The target was a WXG100 family type VII secretion target from a Planctomycetaceae bacterium, and the sequence used may be one domain of it. Proteins of this family are small, helical and exported by type VII secretion systems.

Target sequence: MARHSGGIQSGVGRLKEAWDDLATRWGQTRDYWQDANARRFEDEELQKIADELERVLPVISRMSQVIAQAERELGDNQR

The binder was an antibody Fv, one heavy-chain and one light-chain variable domain, each numbered sequentially from its own first residue.

Starting antibody: VH: EVKLLESGPGLVQPSQTLSLTCTVSGFSLSKYAVSWVRQPPGKGLEWIAAITPKGDTYYNSALKSRLSINRDTSKSQVFLKMNSLQTEDTAIYFCTRGYDRGQLDYWGPGTMVTVSS VL: DIQMTQSPPSLSASLGDKVTITCQASQDIEGYLAWYQQKPGKAPRQLIRYADILGLGTPSRFSGSGSGRDFSFSISNVASEDIASYYCLQDDDPYTFGAGTKLEIK

Here is the predicted structure of the unmutated complex.
Amino acid sequence: MARHSGGIQSGVGRLKEAWDDLATRWGQTRDYWQDANARRFEDEELQKIADELERVLPVISRMSQVIAQAERELGDNQR
Amino acid sequence: EVKLLESGPGLVQPSQTLSLTCTVSGFSLSKYAVSWVRQPPGKGLEWIAAITPKGDTYYNSALKSRLSINRDTSKSQVFLKMNSLQTEDTAIYFCTRGYDRGQLDYWGPGTMVTVSS
Amino acid sequence: DIQMTQSPPSLSASLGDKVTITCQASQDIEGYLAWYQQKPGKAPRQLIRYADILGLGTPSRFSGSGSGRDFSFSISNVASEDIASYYCLQDDDPYTFGAGTKLEIK
């Protein structure tokens, strides 16, 4: 039986890893890009993405856990 | 550019009321909450109060009876008042953006308040 | 109110070490825990949010883990610029800082 929630959790993990890589690289970029355009990009784009990710990732993770638990209970009943 | 800047009296006497102002720029108080956090010299951080975009106010329960937070949205200012000051209220007072999860991302430089006779 | 127990209160490390700091919450806070760095005379800087998500500009040698009540923060390959105090913050309801951990380099 296929586990549909496994694909969701793998996708959440990849998104988190991509964000962490972006966040680190942005810090390195800011070491030499320090003008008003860099600050505006950080404040108006990147920080808002960080806020949205924190709002969404926990919800997606909780939903995938609920789906995985339901699939395990259904699989256990069927043999 | 998101900025927060605290201003206050520096030195105050015991039993007086502290009045602090946080002036913000680069964001609207109708969209983001602002909190106050203090730090006594050589000690840790303590969250003390917040005001939300809707104007709701929240306080540290240990300090609540002495605190009042309000704002003037048109001037981009948040105000903190603390009554009945004692020497243990001596601290650096920071304003910072947020009240909700994942916030406290932008901070002012802090302002020192010394409570002494 | 949610209490946060942070340990140790201080650490001494050599350059290149891995150090670990812990925080324990008095109740289940899921993953609603952040980590802050504060250098002397400066405002705190957010390093990690939601237990293990790097804040913007955070070097990858910093990491967090945990959920529920027990949380850890680690610095791999400690560098001289990591001399600071570190604080956990529960941001579930509404905010409580841990007591802090001062990191010094031997």
């Amino acid at each position: 039986m296929a586990r549909h929630s496994g694909g969701i959790q793998s996708g959440v993990g990849r998104l988190k890893e991509a964000w962490d890589d972006l966040a680190t690289r942005w810090g390195q970029t800011r070491d030499y890009w320090q003008d008003a355009n860099a600050r505006r990009f950080e404040d108006e784009e990147l920080q808002k993405i960080a806020d949205e990710l924190e709002r969404v990732l926990p919800v997606i993770s909780r939903m995938s856990q609920v789906i995985a638990q339901a699939e395990r209970e259904l699989g256990d009943n069927q043999r | 550019e998101v900025k927060l800047l605290e201003s206050g009296p520096g030195l105050v006497q015991p039993s007086q009321t502290l009045s602090l102002t946080c002036t913000v720029s680069g964001f609207s108080l109708s969209k983001y909450a602002v909190s106050w956090v203090r730090q006594p010299p050589g000690k840790g951080l303590e969250w003390i109060a917040a005001i939300t975009p809707k104007g709701d106010t929240y306080y540290n329960s240990a300090l609540k009876s002495r605190l009042s937070i309000n704002r003037d949205t048109s001037k981009s200012q948040v105000f903190l008042k603390m009554n009945s000051l004692q020497t243990e209220d001596t601290a650096i007072y920071f304003c910072t953006r947020g009240y909700d999860r994942g916030q406290l991302d932008y901070w002012g430089p802090g302002t020192m308040v010394t409570v002494s006779s | 109110d949610i209490q946060m127990t942070q340990s140790p209160p201080s650490l001494s490390a050599s350059l290149g070490d891995k150090v670990t700091i812990t925080c324990q919450a008095s109740q289940d806070i899921e993953g609603y825990l952040a980590w802050y760095q504060q250098k002397p005379g400066k405002a705190p800087r957010q390093l990690i949010r939601y237990a293990d998500i790097l804040g913007l500009g955070t070097p990858s040698r910093f990491s967090g883990s945990g959920s529920g009540r027990d949380f850890s923060f680690s610095i791999s390959n400690v560098a001289s610029e990591d001399i600071a105090s570190y604080y956990c913050l529960q941001d579930d309801d509404p905010y409580t800082f841990g007591a802090g951990t001062k990191l010094e380099i031997k």

The modelled site lay on the target's helices. It combined a nonpolar patch (target Trp19, Ala23, Trp26 and Leu46), an acidic stretch (target Glu42, Asp43, Asp51 and Glu54) and scattered basic residues (target Lys16, Arg39 and Arg62). The structures and binding outcomes described here were all computed by a structure prediction model; none was measured.

Each variant was compared with the parent, meaning the best design so far. Its edits were carried forward only if it scored above that parent.

## Variant 1: light-chain Leu56 to Thr

Light-chain Leu56, in CDR-L2, packed against target Trp19, Ala23, Trp26, Glu42 and Leu46. The edit put a smaller, more polar side chain there. The variant scored far below the parent, which was kept. The model did not settle on a reliable placement, so there were no new contacts to read. Threonine probably suited this largely nonpolar patch less well than leucine.

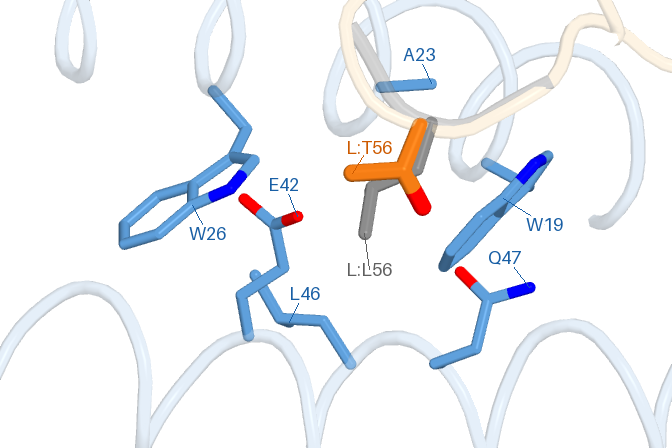
Light-chain Leu56 to Thr, laid onto the earlier design's pose, with the old side chain in gray, the new one in orange and target Trp19, Ala23, Trp26, Glu42, Leu46 and Gln47 in blue. In every panel, a dashed line is a polar contact in that particular model; the text goes by what most predictions agree on, which may be fewer bonds.

## Variant 2: light-chain Tyr50 to Ser and Leu54 to Thr

Both positions are in CDR-L2. Light-chain Tyr50 packed on target Glu54 and Pro58. Light-chain Leu54 packed on target Asp20, and its backbone hydrogen-bonded to target Trp19 and Asp20. Together the edits were expected to hurt binding badly, and the parent stayed. Again the model gave no dependable pose. Both replacements offered less nonpolar surface, a possible cause, but the pair cannot be separated.

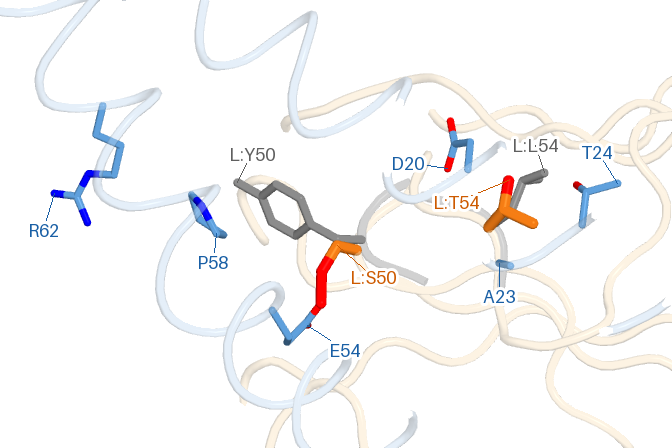
Light-chain Leu54 to Thr and Tyr50 to Ser, with target Asp20, Ala23, Thr24, Glu54, Pro58 and Arg62.

## Variant 3: light-chain Ile53 to Met

Light-chain Ile53, also in CDR-L2, packed on target Lys16. The edit kept the side chain nonpolar but made it longer and more flexible. Predicted affinity increased, and this variant became the parent. Met53 now packed on target Trp19, Ala50 and Leu53, while light-chain Leu56 lost its packing on target Glu42. The extra reach into nonpolar surroundings likely explained the gain.

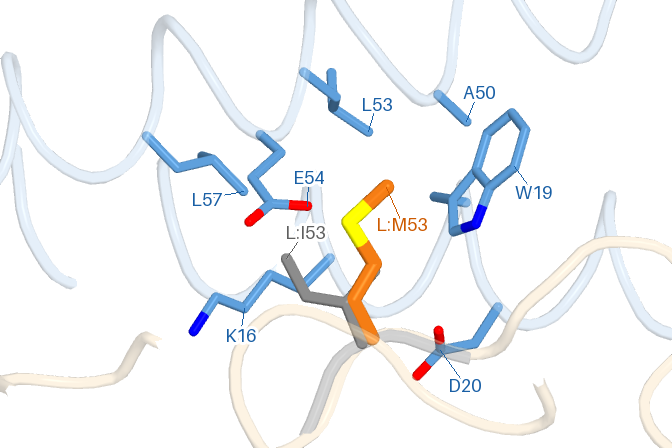
Light-chain Ile53 to Met, with target Lys16, Trp19, Asp20, Ala50, Leu53, Glu54 and Leu57.

## Variant 4: heavy-chain Asp105 to Thr and light-chain Asp91 to Asn

Heavy-chain Asp105, in CDR-H3, sat close to target Asp51, and light-chain Asp91, in CDR-L3, sat close to target Glu54. Both edits replaced an acid with a neutral side chain. The modelled interaction got stronger, and both edits were carried forward. Thr105 made only slight contact with target Gln47, and Asn91 made no lasting contact. Heavy-chain Gln103 gained a hydrogen bond to target Glu54, though light-chain Arg49 stopped packing there. Relief of like-charge repulsion was the likeliest reason, with credit shared between the edits.

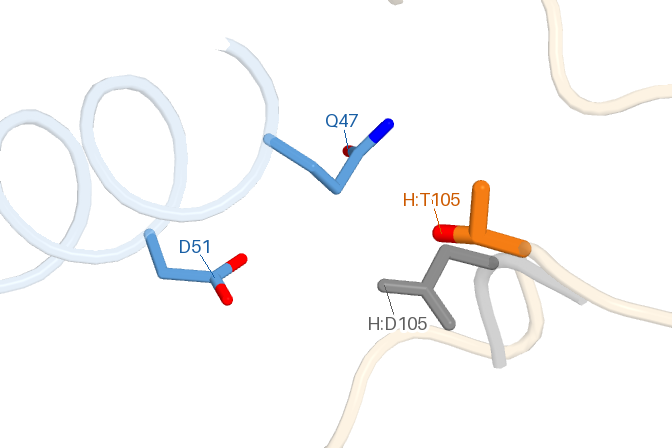
Heavy-chain Asp105 to Thr, with target Gln47 and Asp51.

## Variant 5: light-chain Tyr50 to Arg and Leu54 to Trp

In this parent, light-chain Tyr50 still packed on target Glu54 and Pro58, and Leu54 kept its packing on target Asp20 and its backbone hydrogen bonds to target Trp19 and Asp20. The edits brought in a positive charge and a large aromatic ring. The pair scored far below the parent and was dropped. Yet Arg50 touched the same two residues, and Trp54 kept every contact while adding target Thr24. The contacts do not explain the drop.

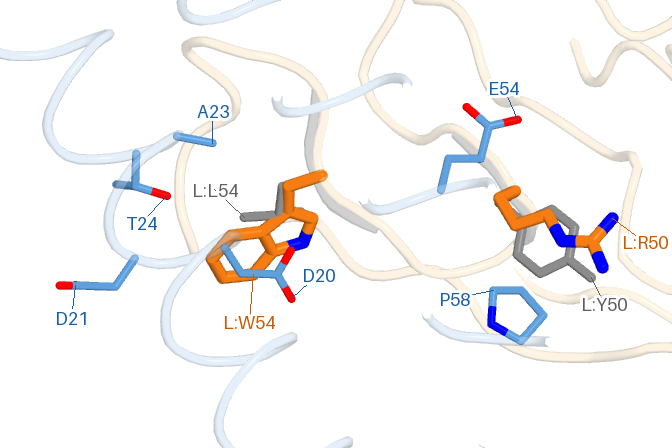
Light-chain Leu54 to Trp and Tyr50 to Arg, with target Asp20, Asp21, Ala23, Thr24, Glu54 and Pro58.

## Variant 6: light-chain Asp52 to Tyr and Gly55 to Met

Light-chain Asp52 packed on target Lys16, with a backbone hydrogen bond to it; Gly55 only grazed target Ala23. Both edits enlarged CDR-L2 side chains. Predicted affinity decreased sharply, so the parent was unchanged. Tyr52 packed on target Lys16 and Leu57, and Met55 lightly touched target Ala23 and Gln47. Heavy-chain Val2 lost its packing on target Asp43. The added bulk may have fitted poorly, but the contacts do not show which edit was responsible.

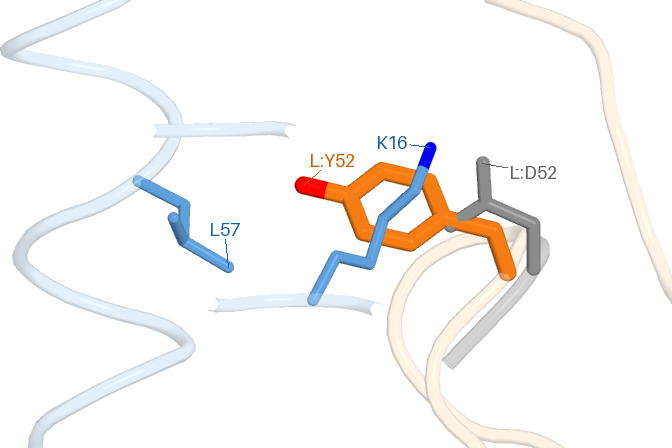
Light-chain Asp52 to Tyr, with target Lys16 and Leu57.

## Variant 7: light-chain Leu54 to Pro and Leu56 to Tyr

Light-chain Leu54 held target Asp20 and Trp19 as before, and Leu56 packed on target Trp19, Ala23, Trp26, Glu42, Leu46 and Gln47. The modelled interaction became much weaker, and neither edit was kept. Pro54 lost the backbone hydrogen bond to target Asp20. Tyr56 stayed in the patch, adding target Leu22 and a hydrogen bond to the backbone of target Leu46, but lost target Glu42. Light-chain Thr58 also lost its backbone hydrogen bond to target Thr24. Which edit did the damage remains unresolved.

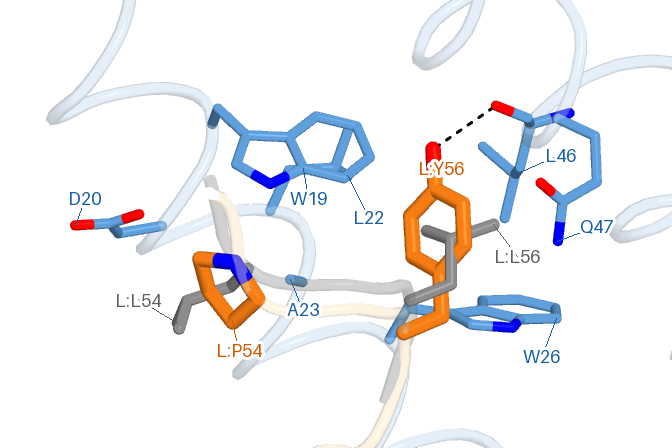
Light-chain Leu56 to Tyr and Leu54 to Pro, with target Trp19, Asp20, Leu22, Ala23, Trp26, Leu46 and Gln47.

## Variant 8: light-chain Arg49 to Met and Leu56 to Tyr

Light-chain Arg49, a framework residue, packed on target Ala50 and formed salt bridges with target Asp51 and Glu54. Leu56 filled the same patch as before. This pair was expected to hurt binding severely, leaving the parent in place. Met49 packed on target Trp19 and Ala50 without the salt bridges. Tyr56 hydrogen-bonded to target Gln47 but lost its packing on target Leu46. Removing a positive charge opposite two acids probably contributed, although Tyr56 may have too.

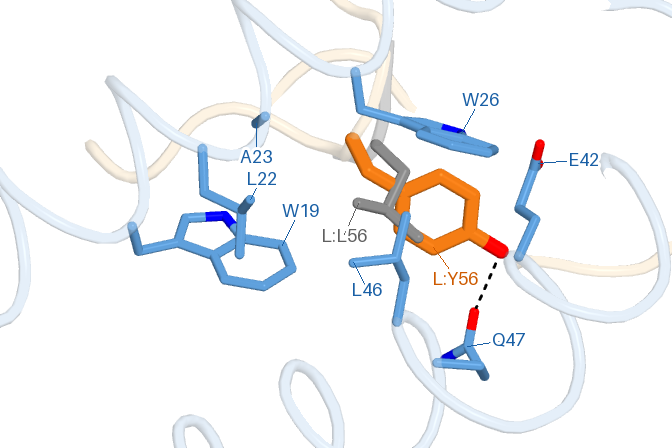
Light-chain Leu56 to Tyr, with target Trp19, Leu22, Ala23, Trp26, Glu42, Leu46 and Gln47.

## Variant 9: light-chain Leu56 to Thr

This edit had been tried in the starting antibody; here it was made in the current parent, where light-chain Leu56 packed on target Trp19, Ala23, Trp26, Glu42, Leu46 and Gln47. Once more it scored far below the parent and was discarded. This time the contacts could be read: Thr56 hydrogen-bonded to target Glu42 and Gln47 but no longer packed on target Ala23 and Trp26. The new polar contacts apparently did not make up for the lost nonpolar ones.

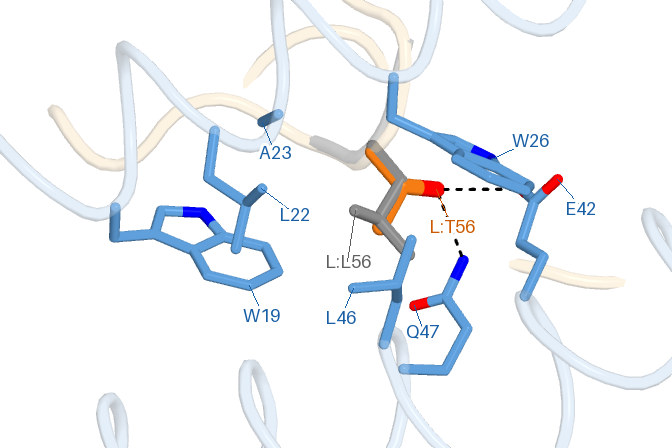
Light-chain Leu56 to Thr in the later parent, with target Trp19, Leu22, Ala23, Trp26, Glu42, Leu46 and Gln47.

## Variant 10: heavy-chain Tyr99 to Ile and Gln103 to Ser

Both residues are in CDR-H3. Heavy-chain Tyr99 had no lasting target contact, while Gln103 packed on and hydrogen-bonded to target Glu54. Predicted affinity increased, making this variant the new parent. Ile99 packed on target Asp51, Glu54 and Arg55, and Ser103 hydrogen-bonded to target Glu54 through both side chain and backbone. Heavy-chain Tyr32 and Arg97 also engaged target Asp51, by a hydrogen bond and a salt bridge. The closer engagement of this acidic stretch may explain the gain, which belongs to the pair.

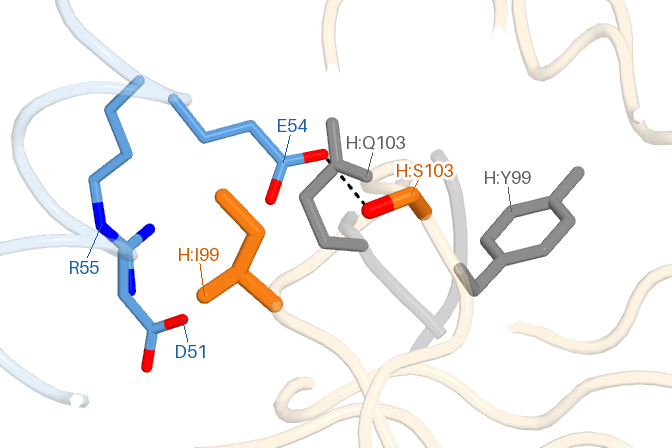
Heavy-chain Tyr99 to Ile and Gln103 to Ser, with the old binder laid onto the new pose and target Asp51, Glu54 and Arg55 shown.

## Variant 11: heavy-chain Gly102 to Phe

Heavy-chain Gly102, in CDR-H3, made only slight contact with target Glu54. The edit introduced a bulky aromatic ring. The variant scored below the parent, which was retained. Phe102 packed on target Arg55, but heavy-chain Ile99 lost its packing on target Glu54 and Arg55, and heavy-chain Tyr32 lost its hydrogen bond to target Asp51. The large ring probably displaced better contacts nearby.

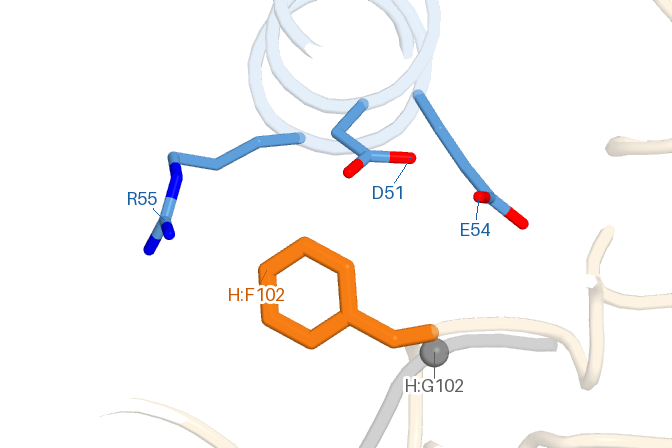
Heavy-chain Gly102 to Phe, with target Asp51, Glu54 and Arg55.

## Variant 12: heavy-chain Ser103 to His and light-chain Glu30 to Tyr

Heavy-chain Ser103 hydrogen-bonded to target Glu54 through side chain and backbone. Light-chain Glu30, in CDR-L1, formed a salt bridge with target Arg62. Together these edits greatly weakened the modelled interaction, and the parent stood. His103 kept a hydrogen bond to target Glu54 and packed on it, whereas Tyr30 found no lasting contact. Heavy-chain Val2 also lost its contacts with target Asp43. These changes do not isolate a cause.

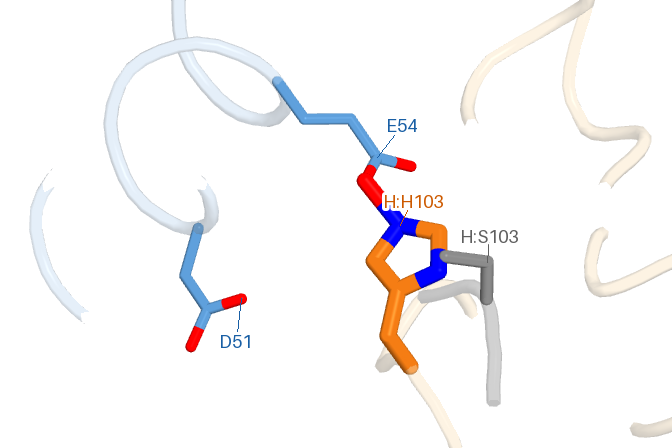
Heavy-chain Ser103 to His, with target Asp51 and Glu54.

## Variant 13: heavy-chain Ser103 to Gly and light-chain Tyr50 to Leu

Heavy-chain Ser103 held target Glu54 as before, and light-chain Tyr50 packed on target Leu57 and Pro58. The pair scored level with the parent and was not carried forward. Gly103 retained the backbone hydrogen bond, and Leu50 packed on target Glu54, Leu57 and Pro58. Leucine's nonpolar surface may have stood in adequately for tyrosine's.

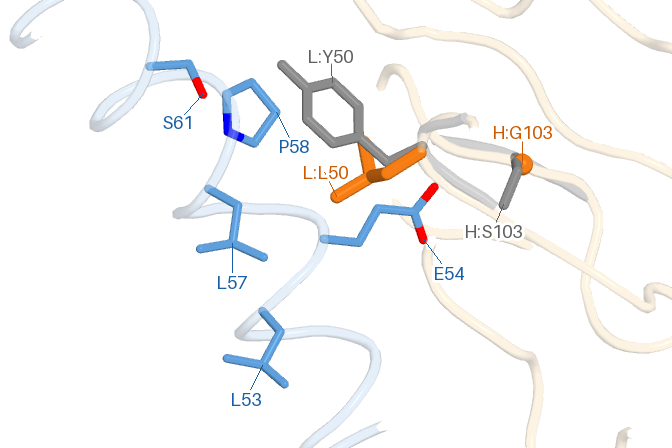
Light-chain Tyr50 to Leu and heavy-chain Ser103 to Gly, with target Leu53, Glu54, Leu57, Pro58 and Ser61.

## Variant 14: heavy-chain Tyr32 to Asp

Heavy-chain Tyr32, in CDR-H1, hydrogen-bonded to target Asp51. The edit replaced it with an acid. Predicted affinity was essentially unchanged, so the parent remained. Asp32 lost that bond and only brushed target Arg55. The hydrogen bond from Tyr32 therefore seemed to matter little to the prediction.

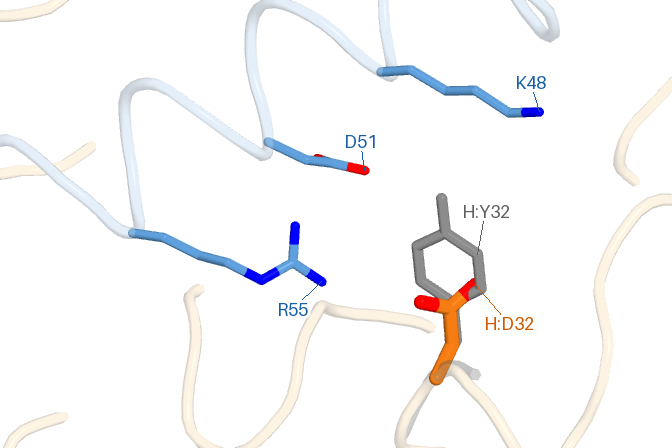
Heavy-chain Tyr32 to Asp, with target Lys48, Asp51 and Arg55.

## Variant 15: light-chain Glu30 to Asp and Asp52 to Ser

Light-chain Glu30 formed a salt bridge with target Arg62, and Asp52 formed one with target Lys16 while packing on it. The edits shortened one acid and neutralized the other. The variant was expected neither to help nor to hurt, and the parent was kept. Asp30 only grazed target Ser61, and Ser52 touched target Lys16 and Asp20 lightly. Neither salt bridge appeared essential to the prediction.

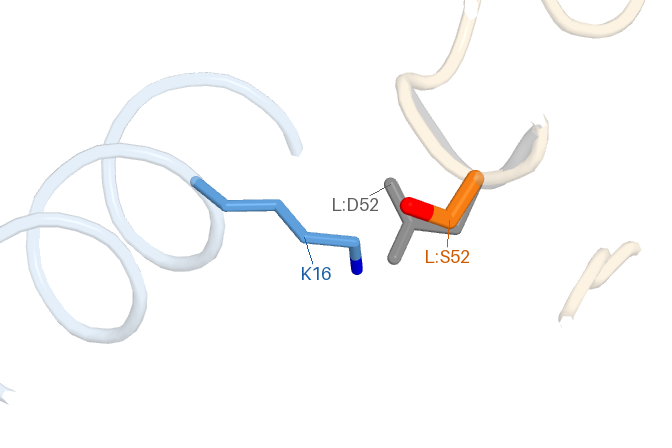
Light-chain Asp52 to Ser, with target Lys16.

## The final design

The best design was the parent set by variant 10. It carried heavy-chain Tyr99 to Ile, Gln103 to Ser and Asp105 to Thr, with light-chain Ile53 to Met and Asp91 to Asn. It scored far above the starting antibody, with a confidently predicted interface.

Final antibody: VH: EVKLLESGPGLVQPSQTLSLTCTVSGFSLSKYAVSWVRQPPGKGLEWIAAITPKGDTYYNSALKSRLSINRDTSKSQVFLKMNSLQTEDTAIYFCTRGIDRGSLTYWGPGTMVTVSS VL: DIQMTQSPPSLSASLGDKVTITCQASQDIEGYLAWYQQKPGKAPRQLIRYADMLGLGTPSRFSGSGSGRDFSFSISNVASEDIASYYCLQNDDPYTFGAGTKLEIK

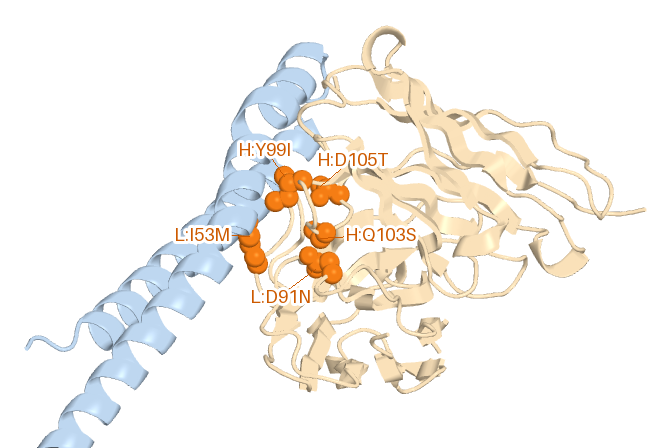
The whole final complex, with the target in pale blue, the binder in pale orange and the side chains that differ from the start as orange spheres.

## What this target wants from a binder

The predictions most clearly favored leucine at light-chain position 56, against target Trp19, Ala23, Trp26 and Leu46. Threonine there hurt twice on its own, and tyrosine appeared only in losing pairs. Next to it, a long nonpolar side chain at light-chain 53 helped by itself.

Opposite target Asp51 and Glu54, the predictions favored positive or neutral side chains. Light-chain Arg49 was worth keeping, though its replacement was tested only alongside another edit. Acids at heavy-chain 105 and light-chain 91 were better made neutral, as a pair. In CDR-H3, isoleucine at 99 with serine at 103 was favored, and glycine at 102 was preferable to phenylalanine.

Light-chain Leu54 was best left alone, since every variant changing it did much worse, though always with a partner edit. Light-chain 50 accepted leucine, while serine and arginine appeared only in losing pairs. Heavy-chain Tyr32 and the salt bridges from light-chain Glu30 and Asp52 looked dispensable, but bulky replacements at those two light-chain positions occurred in pairs that fared badly. A new contact or hydrogen bond was no guarantee of a better prediction.